# Binding an acidic, greasy groove on a GP-PDE domain: a swap-by-swap walkthrough

The target here is a GP-PDE domain-containing protein from Sporosarcina, and its site asks for two kinds of chemistry at once. One stretch is acidic, with Glu53, Glu57 and Glu135. Beside it lies a greasy, aromatic patch of Tyr43, Phe49, Pro50, Leu54, Phe116 and Phe121, edged by Arg120. Further along sit Ser257, Asp277, Ile280 and Asn281.

The binder is a 64-residue minibinder. Its arginine-rich helix 1 faced the acidic stretch, while helix 2 and the C-terminal tail covered the aromatic patch and Arg120. Everything below, structures and outcomes alike, is computed: a model's own reading of the interface, with nothing measured.

Target sequence: MKVLKVVTLLLLFLSGCSPTYKQPVSLPSEPFLVIAHRGASAYAPAHTFPSYELAIEMGAHYIELDLHRTKDGKLVVLHNDSIELNGSELEIDEITSDTLSAFKPAEEFNQPTNQFASQRFASLRVPSLEQVLREFGDSTNYYIEIKSPERYPGIEQQLIDQLDGHHLLDRDDPIPKVIIQSFSSDSLKKVHELSPATPLIQLYSLKEKAKLSPSKLKQVSQYASGVGVNAEVVTKQLVETVHQAGLAIHPFTVNESEQASTLISLGVNGVFTDRPDLIINLLHQPSE

Starting binder: MSRRERRRRRRRARLRELVRAMLAASAERRRRGFSDDDIFDHPAEYVNKYWDILDESGDFADYE

Predicted starting complex, target first:
């Protein structure tokens, strides 16, 4: 960061000797971010309007969306890269949005053992990103995961164009209107080139703990504003190391109040939760 | 403002009050030392009422 600014100042004094490069934005230190993992997914089917609507009413700062793209080029919101339809497993990138419309996302949620199961959900369908952005507009903020670029060539440009068309980019809101996350550093670097003002989150699987070293995090800080990690790997030392790299840290998935309280005390900047109500209640308790 | 927009506004106000009541009840149970499991089971009544309000308005799962 300082090296870029010094080089830019030197270029101005020295007549443009070096190319400029874009620095990622910093996430604000406050508020603590409540990120509704697939919506309020403890209470309604993941990635559905009821799940998102309830999360917003509970006071979540972000609704979290997982993106895939159909064969006919529609950006759609669901977790898995495949579905089961009529006894066959179908890859999302190999079917049309019309074929996808037959899939019922509430079917797993509506199992008899789930106390929140409801026949009201039976008609829900997989939404498109366009439908989500049109429905919720400015009433919430969006935390969007894109998958690896080899599955969906050009998805980064397509996502940015769609967000721009909804006036969700290049804003001066108190917290970012859009955060984009991925496990793919290549995908995030593409987004950084396309939309340098958009905060990015590098995701890590539980198996990738070794990639959280200071030198690796310094590399991530060139394109990202934070990291998303499994809550199990979070220690005070990890939080300090991430913060020293100038990055925020957002653990997933936090559904227990004692775990959330511990993570807050360690200094994490937000959490992904299926239970936004639980986290909001914890944050509204008087602190010592 | 259209009739549809006024109905959505009144619905949102009712939903907001219901969620605030749910959060207040959960916070009171936490102060009394109830477990997360006890708190988790408590929201079911409020959440089902939340869906009833959405369902009666005709706005449930509006994907248009």
């Amino acid at each position: 960061m300082k090296v870029l600014k010094v080089v830019t100042l030197l270029l101005l004094f020295l007549s443009g000797c070096s190319p400029t490069y874009k620095q990622p934005v910093s996430l604000p230190s406050e508020p603590f971010l409540v990120i509704a993992h697939r919506g309020a997914s403890a209470y309604a089917p993941a990635h559905t309007f009821p799940s998102y609507e309830l999360a917003i009413e509970m006071g979540a700062h972000y609704i979290e969306l997982d993106l895939h793209r159909t064969k006919d080029g529609k950006l759609v919101v669901l977790h898995n890269d495949s579905i089961e339809l009529n006894g066959s497993e179908l890859e999302i990138d190999e079917i049309t949005s019309d074929t996808l419309s037959a899939f019922k996302p509430a079917e797993e949620f509506n199992q008899p053992t789930n106390q929140f199961a409801s026949q009201r959900f039976a008609s829900l369908r997989v939404p498109s990103l366009e439908q989500v952005l049109r429905e919720f507009g400015d009433s919430t903020n969006y935390y969007i995961e894109i998958k690896s670029p080899e599955r969906y060539p050009g998805i980064e440009q397509q996502l940015i164009d769609q967000l721009d068309g909804h006036h969700l980019l290049d804003r001066d809101d108190p917290i970012p209107k859009v955060i984009i996350q991925s496990f793919s550093s290549d995908s995030l670097k593409k987004v950084h080139e396309l939309s340098p003002a958009t905060p990015l989150i590098q995701l890590y699987s539980l198996k990738e703990k070794a990639k959280l070293s200071p030198s690796k995090l310094k590399q991530v800080s060139q394109y990202a504003s934070g990291v998303g990690v499994n809550a199990e790997v979070v220690t005070k030392q990890l939080v300090e190391t991430v913060h020293q790299a100038g990055l925020a840290i957002h653990p997933f998935t936090v559904n227990e109040s004692e775990q959330a309280s511990t993570l807050i005390s360690l200094g994490v900047n937000g959490v992904f939760t299926d239970r936004p109500d639980l986290i909001i209640n914890l944050l509204h308790q008087p602190s010592e | 403002m259209s009739r549809r927009e006024r109905r959505r506004r009144r619905r949102r106000a009712r939903l907001r009050e219901l969620v605030r009541a749910m959060l207040a009840a959960s916070a009171e149970r936490r102060r009394r030392g109830f477990s997360d499991d006890d708190i988790f089971d408590h929201p079911a009544e409020y959440v089902n009422k939340y869906w009833d309000i959405l369902d009666e308005s005709g706005d449930f799962a509006d994907y248009e």

## Leu23Phe

Leu23, on binder helix 1, packed against target Asp277, and its backbone hydrogen-bonded to Asn281. Swapped into the starting design, Leu23Phe was predicted to boost binding, so it became the working design.

Phe23 lost that backbone bond but packed against Asp277, Ile280 and Asn281. A likely reason is that the larger aromatic ring covered more of the target, including greasy Ile280. Elsewhere, binder Asp36 lost its hydrogen bonds to Ser257, so the gain had a cost.

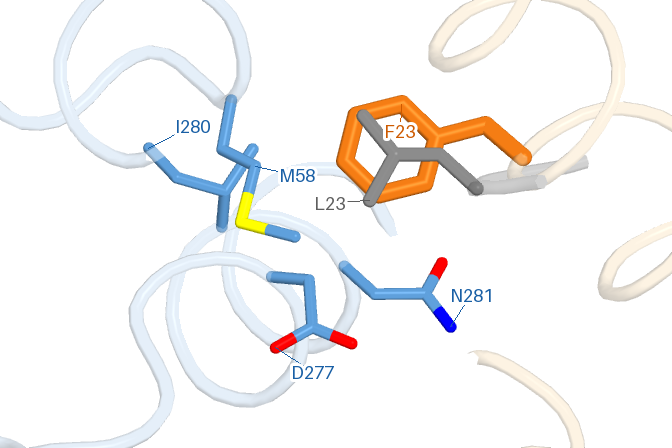
Close-up of Leu23Phe, with the old side chain gray, the new one orange, and target residues Met58, Asp277, Ile280 and Asn281 blue. In every panel, a dashed line is a polar contact in that particular model; only those that persist from model to model count as bonds in the text.

## Arg11Phe

Arg11 sat on helix 1 over the acidic stretch, forming salt bridges with target Glu53 and Glu135. The Arg11Phe mutant was predicted to lose a great deal of affinity, and the working design stayed as it was.

Phe11 settled on nothing in the target. Phenylalanine carries no charge, so it could not replace the salt bridges, which probably explains much of the drop.

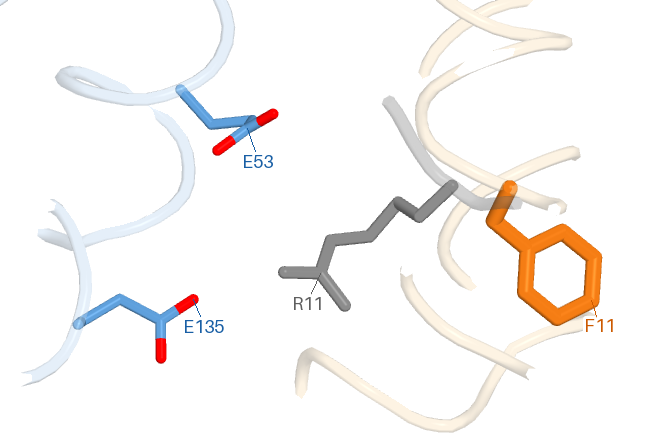
Close-up of Arg11Phe with target residues Glu53 and Glu135.

## Leu15Arg + Trp51Phe

Leu15, on helix 1, packed against target Glu53, Leu54 and Glu57. Trp51, on helix 2, packed against Pro50, Arg120 and Phe121. With both swaps made, the mutant may well have bound far less tightly than the working design, by the model's estimate, and it was dropped.

The model could not place either new side chain with confidence, so there are no contacts to reason from. Nor can the pair show which swap did the harm.

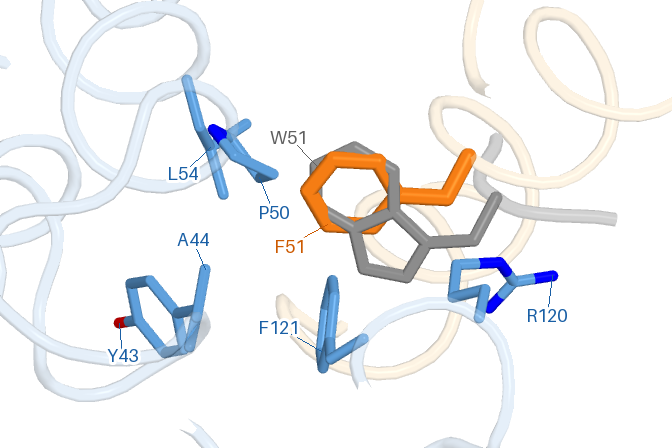
Close-up of Trp51Phe with target residues Tyr43, Ala44, Pro50, Leu54, Arg120 and Phe121.

## Asp55Glu

Asp55, near the end of helix 2, packed against target Arg120 and formed a salt bridge with it. Swapped into the working design, Asp55Glu was predicted to improve binding, and it was carried forward.

Glu55 kept the salt bridge but not the close packing. The negative charge facing Arg120 was preserved, which fits a swap that does no harm, but the contacts don't explain why it helped.

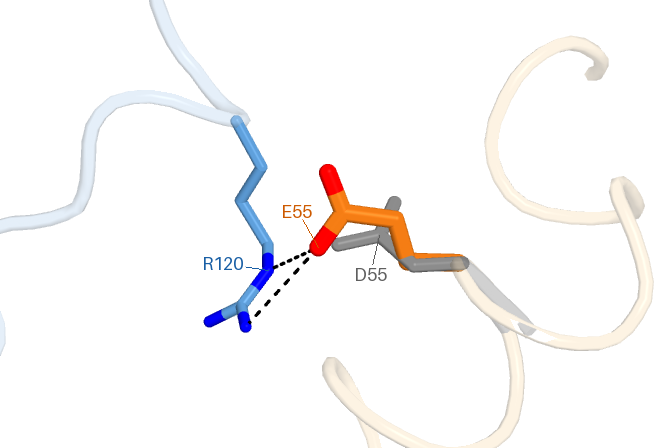
Close-up of Asp55Glu with target residue Arg120.

## Ala44Arg

Ala44, on helix 2, packed against target Phe116. The Ala44Arg mutant was predicted to lose much of its affinity, and the working design was kept.

On paper Arg44 did more than alanine: it packed against Gln115 and Phe116 and hydrogen-bonded to the backbone of Gln115. Over on helix 1, however, Arg11, Leu15 and Met22 each lost packing. Those losses may have outweighed the local gain, though the contacts alone don't settle it.

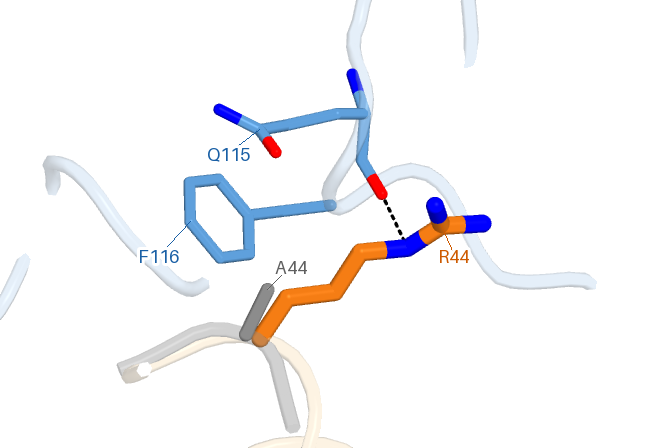
Close-up of Ala44Arg with target residues Gln115 and Phe116.

## Leu15Arg

This mutant tested Leu15Arg without a partner. Leu15 still packed against target Glu53, Leu54 and Glu57. Taken alone, the swap may well have made binding far weaker than in the working design, according to the prediction, and it was not kept.

Arg15 packed only against Glu57, with no salt bridge seen. The likely problem is that a charged side chain replaced a greasy one and lost its contact with Leu54. Neighboring arginines also changed partners, with Arg12 giving up Glu53.

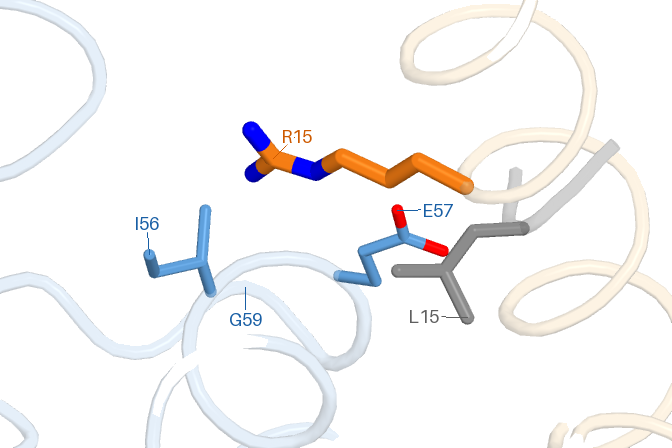
Close-up of Leu15Arg, the old binder laid onto the new pose, with target residues Ile56, Glu57 and Gly59.

## Arg8Lys + Leu15Arg

Arg8, near the start of helix 1, made only marginal contact with target Glu135, while Leu15 packed as before. Swapped into the working design together, these two changes were predicted to impair binding severely, so neither was adopted.

Lys8 had no lasting contact, and Arg15 again packed only against Glu57. The loss resembles that of Leu15Arg by itself, which makes position 15 the likelier culprit, though the share due to Lys8 is unknown.

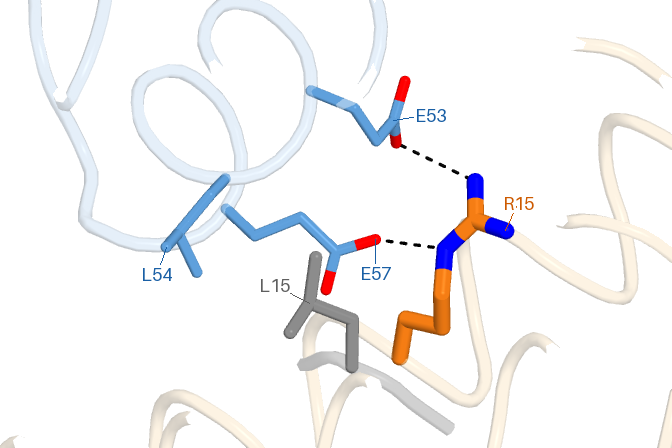
Close-up of Leu15Arg with target residues Glu53, Leu54 and Glu57.

## Arg4Lys + Arg30Ile

Arg4, at the start of helix 1, formed a salt bridge with target Glu135. Arg30, at the far end of that helix, hydrogen-bonded to Asn281 and packed against Gln285. The double mutant was predicted to lose a large amount of affinity, and the working design stood.

Lys4 held no steady contact. Ile30 still packed against Gln285 but, lacking a polar group on its side chain, could not replace the hydrogen bond. The whole pose also shifted, so the loss can't be assigned to either swap.

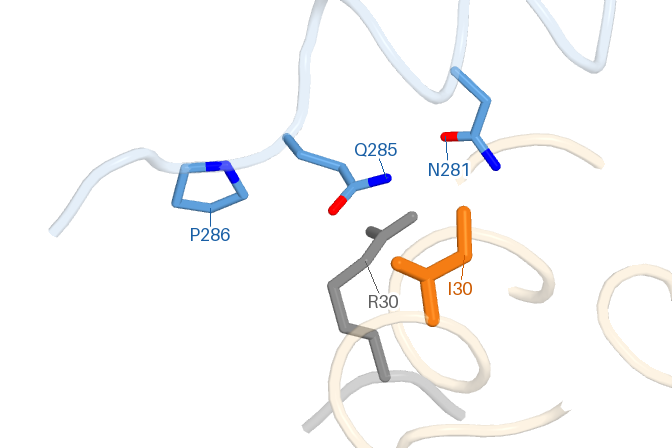
Close-up of Arg30Ile with target residues Asn281, Gln285 and Pro286.

## Arg30Asn + Ala44Glu

Arg30 made the same contacts with target Asn281 and Gln285, and Ala44 packed against Phe116. With both swaps in place, the mutant may well have bound much less tightly than the working design, the model suggested, and it was rejected.

Asn30 hydrogen-bonded to Gln285 instead, while Glu44 only grazed Gln115 and Phe116. Putting a charge beside aromatic Phe116 may have hurt, but the two effects were never separated.

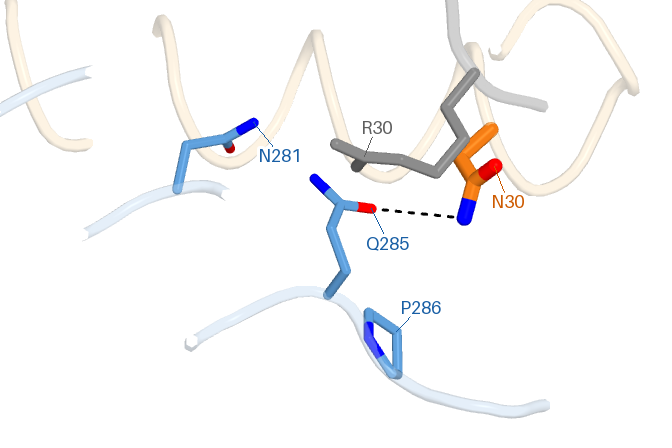
Close-up of Arg30Asn with target residues Asn281, Gln285 and Pro286.

## Pro43Ile + Glu55Asp

Pro43, on helix 2, packed against target Tyr43. Glu55 held its salt bridge with Arg120, and this swap returned it to the starting aspartate. Swapped into the working design, the pair was predicted to boost binding, and both changes were carried forward.

Ile43 packed against Tyr43 much as proline had, and Asp55 packed against Arg120. Elsewhere, Met22 and Phe23 now reached Met58, and Asp36 hydrogen-bonded to the backbone of Ser257, while Arg4 and Arg11 lost salt bridges. The added greasy packing may have helped, but credit can't be divided between the swaps.

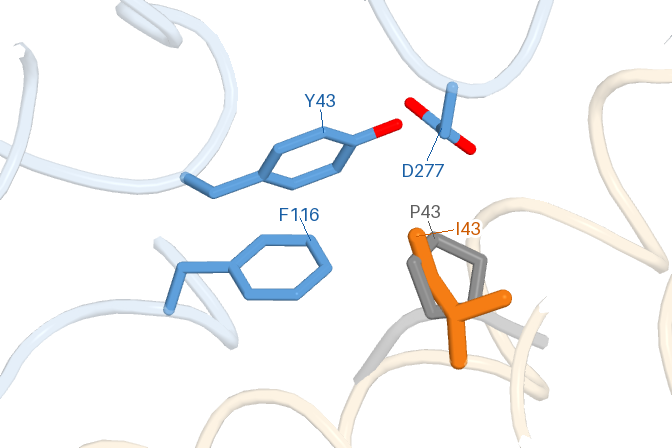
Close-up of Pro43Ile with target residues Tyr43, Phe116 and Asp277.

## Glu64Asn

Glu64, the last residue of the tail, just grazed target Gln131. The Glu64Asn mutant was predicted to keep the affinity of the working design, which was left unchanged.

Asn64 packed against Ser123 and hydrogen-bonded to it. One small polar contact at the chain's end probably counted for little.

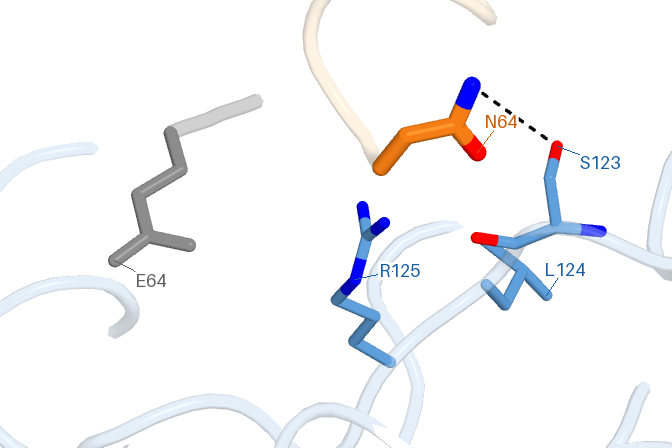
Close-up of Glu64Asn, the old binder laid onto the new pose, with target residues Ser123, Leu124 and Arg125.

## Asp41Ala + Tyr50Thr

Asp41, on helix 2, hydrogen-bonded to target Gln115. Tyr50, on the same helix, hydrogen-bonded to Glu53 and packed against Glu53, Leu54 and Glu57. Carrying both swaps, the mutant may well have bound less tightly than the working design, as modelled, and it was set aside.

Ala41 and Thr50 kept only faint contact with Gln115 and Leu54. Both replacements are smaller, so lost packing and hydrogen bonding likely explain the drop, in unknown proportions.

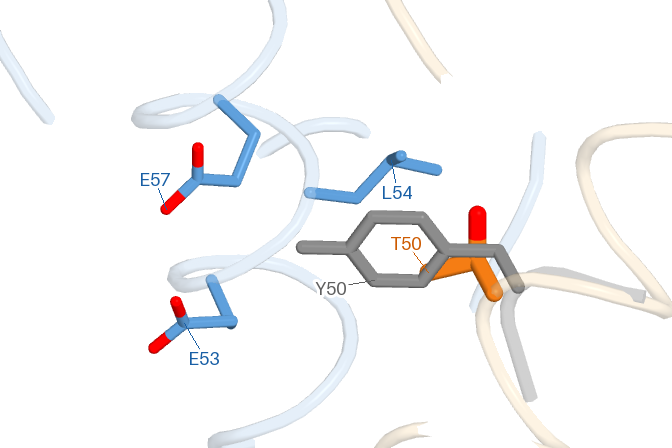
Close-up of Tyr50Thr with target residues Glu53, Leu54 and Glu57.

## Leu15Met

By now Leu15 made only light contact with target Glu53 and Glu57. Swapped into the working design, Leu15Met was predicted to leave binding unaltered, and leucine stayed.

Met15 touched the same two residues just as lightly. Both side chains are uncharged and greasy, which probably explains the match.

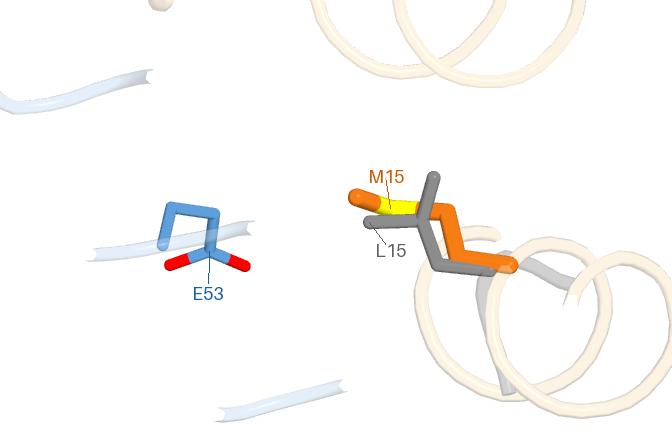
Close-up of Leu15Met with target residue Glu53.

## Ala44Arg + Glu64Asn

Ala44 packed against target Phe116, and Glu64 made slight contact with Gln131. The double mutant was predicted to keep the affinity of the working design, and neither swap was adopted.

Arg44 again packed against Gln115 and Phe116 and bonded to the backbone of Gln115; Asn64 packed against Ser123. This time helix 1 kept its packing, which may be why Arg44 no longer looked costly. The contacts don't prove it.

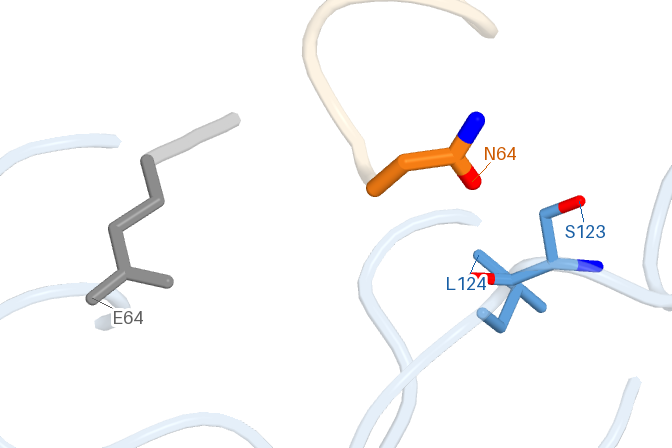
Close-up of Glu64Asn, the old binder laid onto the new pose, with target residues Ser123 and Leu124.

## Arg8Lys

In the current pose, Arg8 had no steady partner on the target. Taken alone, Arg8Lys may well have bound as tightly as the working design, the model indicated, so nothing changed.

Lys8 found no partner either. Trading one positive charge for another at a position without contacts would be expected to matter little.

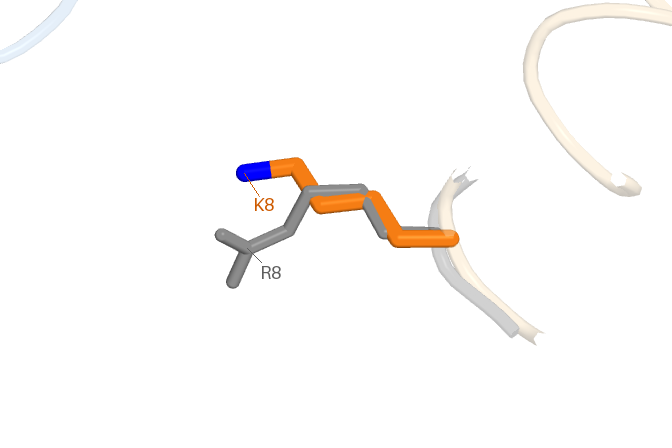
Close-up of Arg8Lys, with no target residue close enough to be drawn.

## Asn48Met + Glu64Asn

Asn48, on helix 2, hydrogen-bonded to target Arg120, and Glu64 still only brushed Gln131. Swapped into the working design, the pair was predicted not to alter binding, and the design stood.

Met48 gave up the bond to Arg120 but packed against Phe116, while Asn64 hydrogen-bonded to Ser123. Greasy packing may have made up for the lost polar contact.

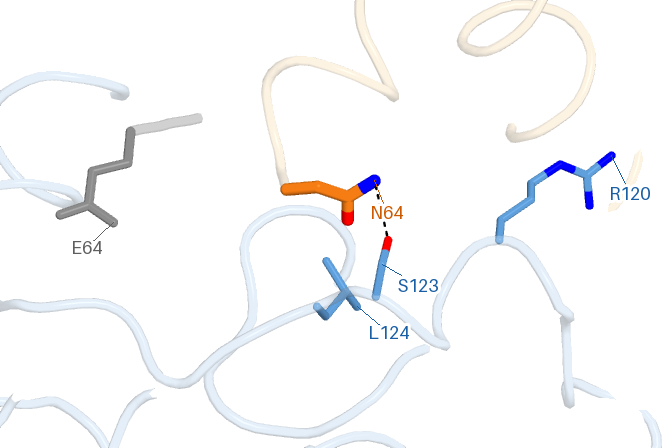
Close-up of Glu64Asn, the old binder laid onto the new pose, with target residues Arg120, Ser123 and Leu124.

## The design that came out on top

The best design was the Pro43Ile + Glu55Asp mutant. It differs from the start only by Leu23Phe and Pro43Ile, since position 55 ended where it began. It was predicted to bind far better than the starting design.

Final binder: MSRRERRRRRRRARLRELVRAMFAASAERRRRGFSDDDIFDHIAEYVNKYWDILDESGDFADYE

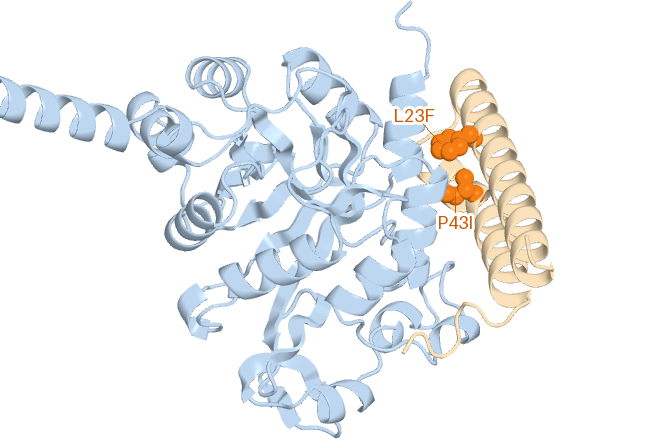
The whole final complex, target pale blue and binder pale orange, with the side chains that differ from the start as orange spheres.

## What this target wants from a binder

On helix 1, the predictions favor a large aromatic at position 23, against target Met58, Asp277, Ile280 and Asn281. They favor an uncharged, greasy residue at 15: methionine matched leucine, while every mutant with arginine there fared far worse. Arginines suit the acidic stretch, and Arg12 bridges Glu53 and Glu57 in the final model. Losing Arg11 was costly in an early pose, though its salt bridge to Glu53 later disappeared without harm. Position 8 tolerates lysine. Replacing Arg30 coincided with large losses, but never in isolation.

On helix 2, isoleucine at 43 looks favorable, though it was only tried alongside Glu55Asp. An acidic residue at 55 suits Arg120, and the choice between aspartate and glutamate remains open. Alanine at 44 is the safe choice, because arginine there was harmful in one background and neutral in another. Keeping Asp41 and Tyr50 is favored as a pair. Asn48 looks replaceable by methionine, and Glu64 by asparagine.

Trp51, Asp52, Phe60 and Tyr63 hold much of the contact with the aromatic patch and its arginines, but none was tested alone. Their importance is inferred from the modelled contacts. What the predictions most clearly warn against is placing a charge at position 15 or removing one from a working salt bridge.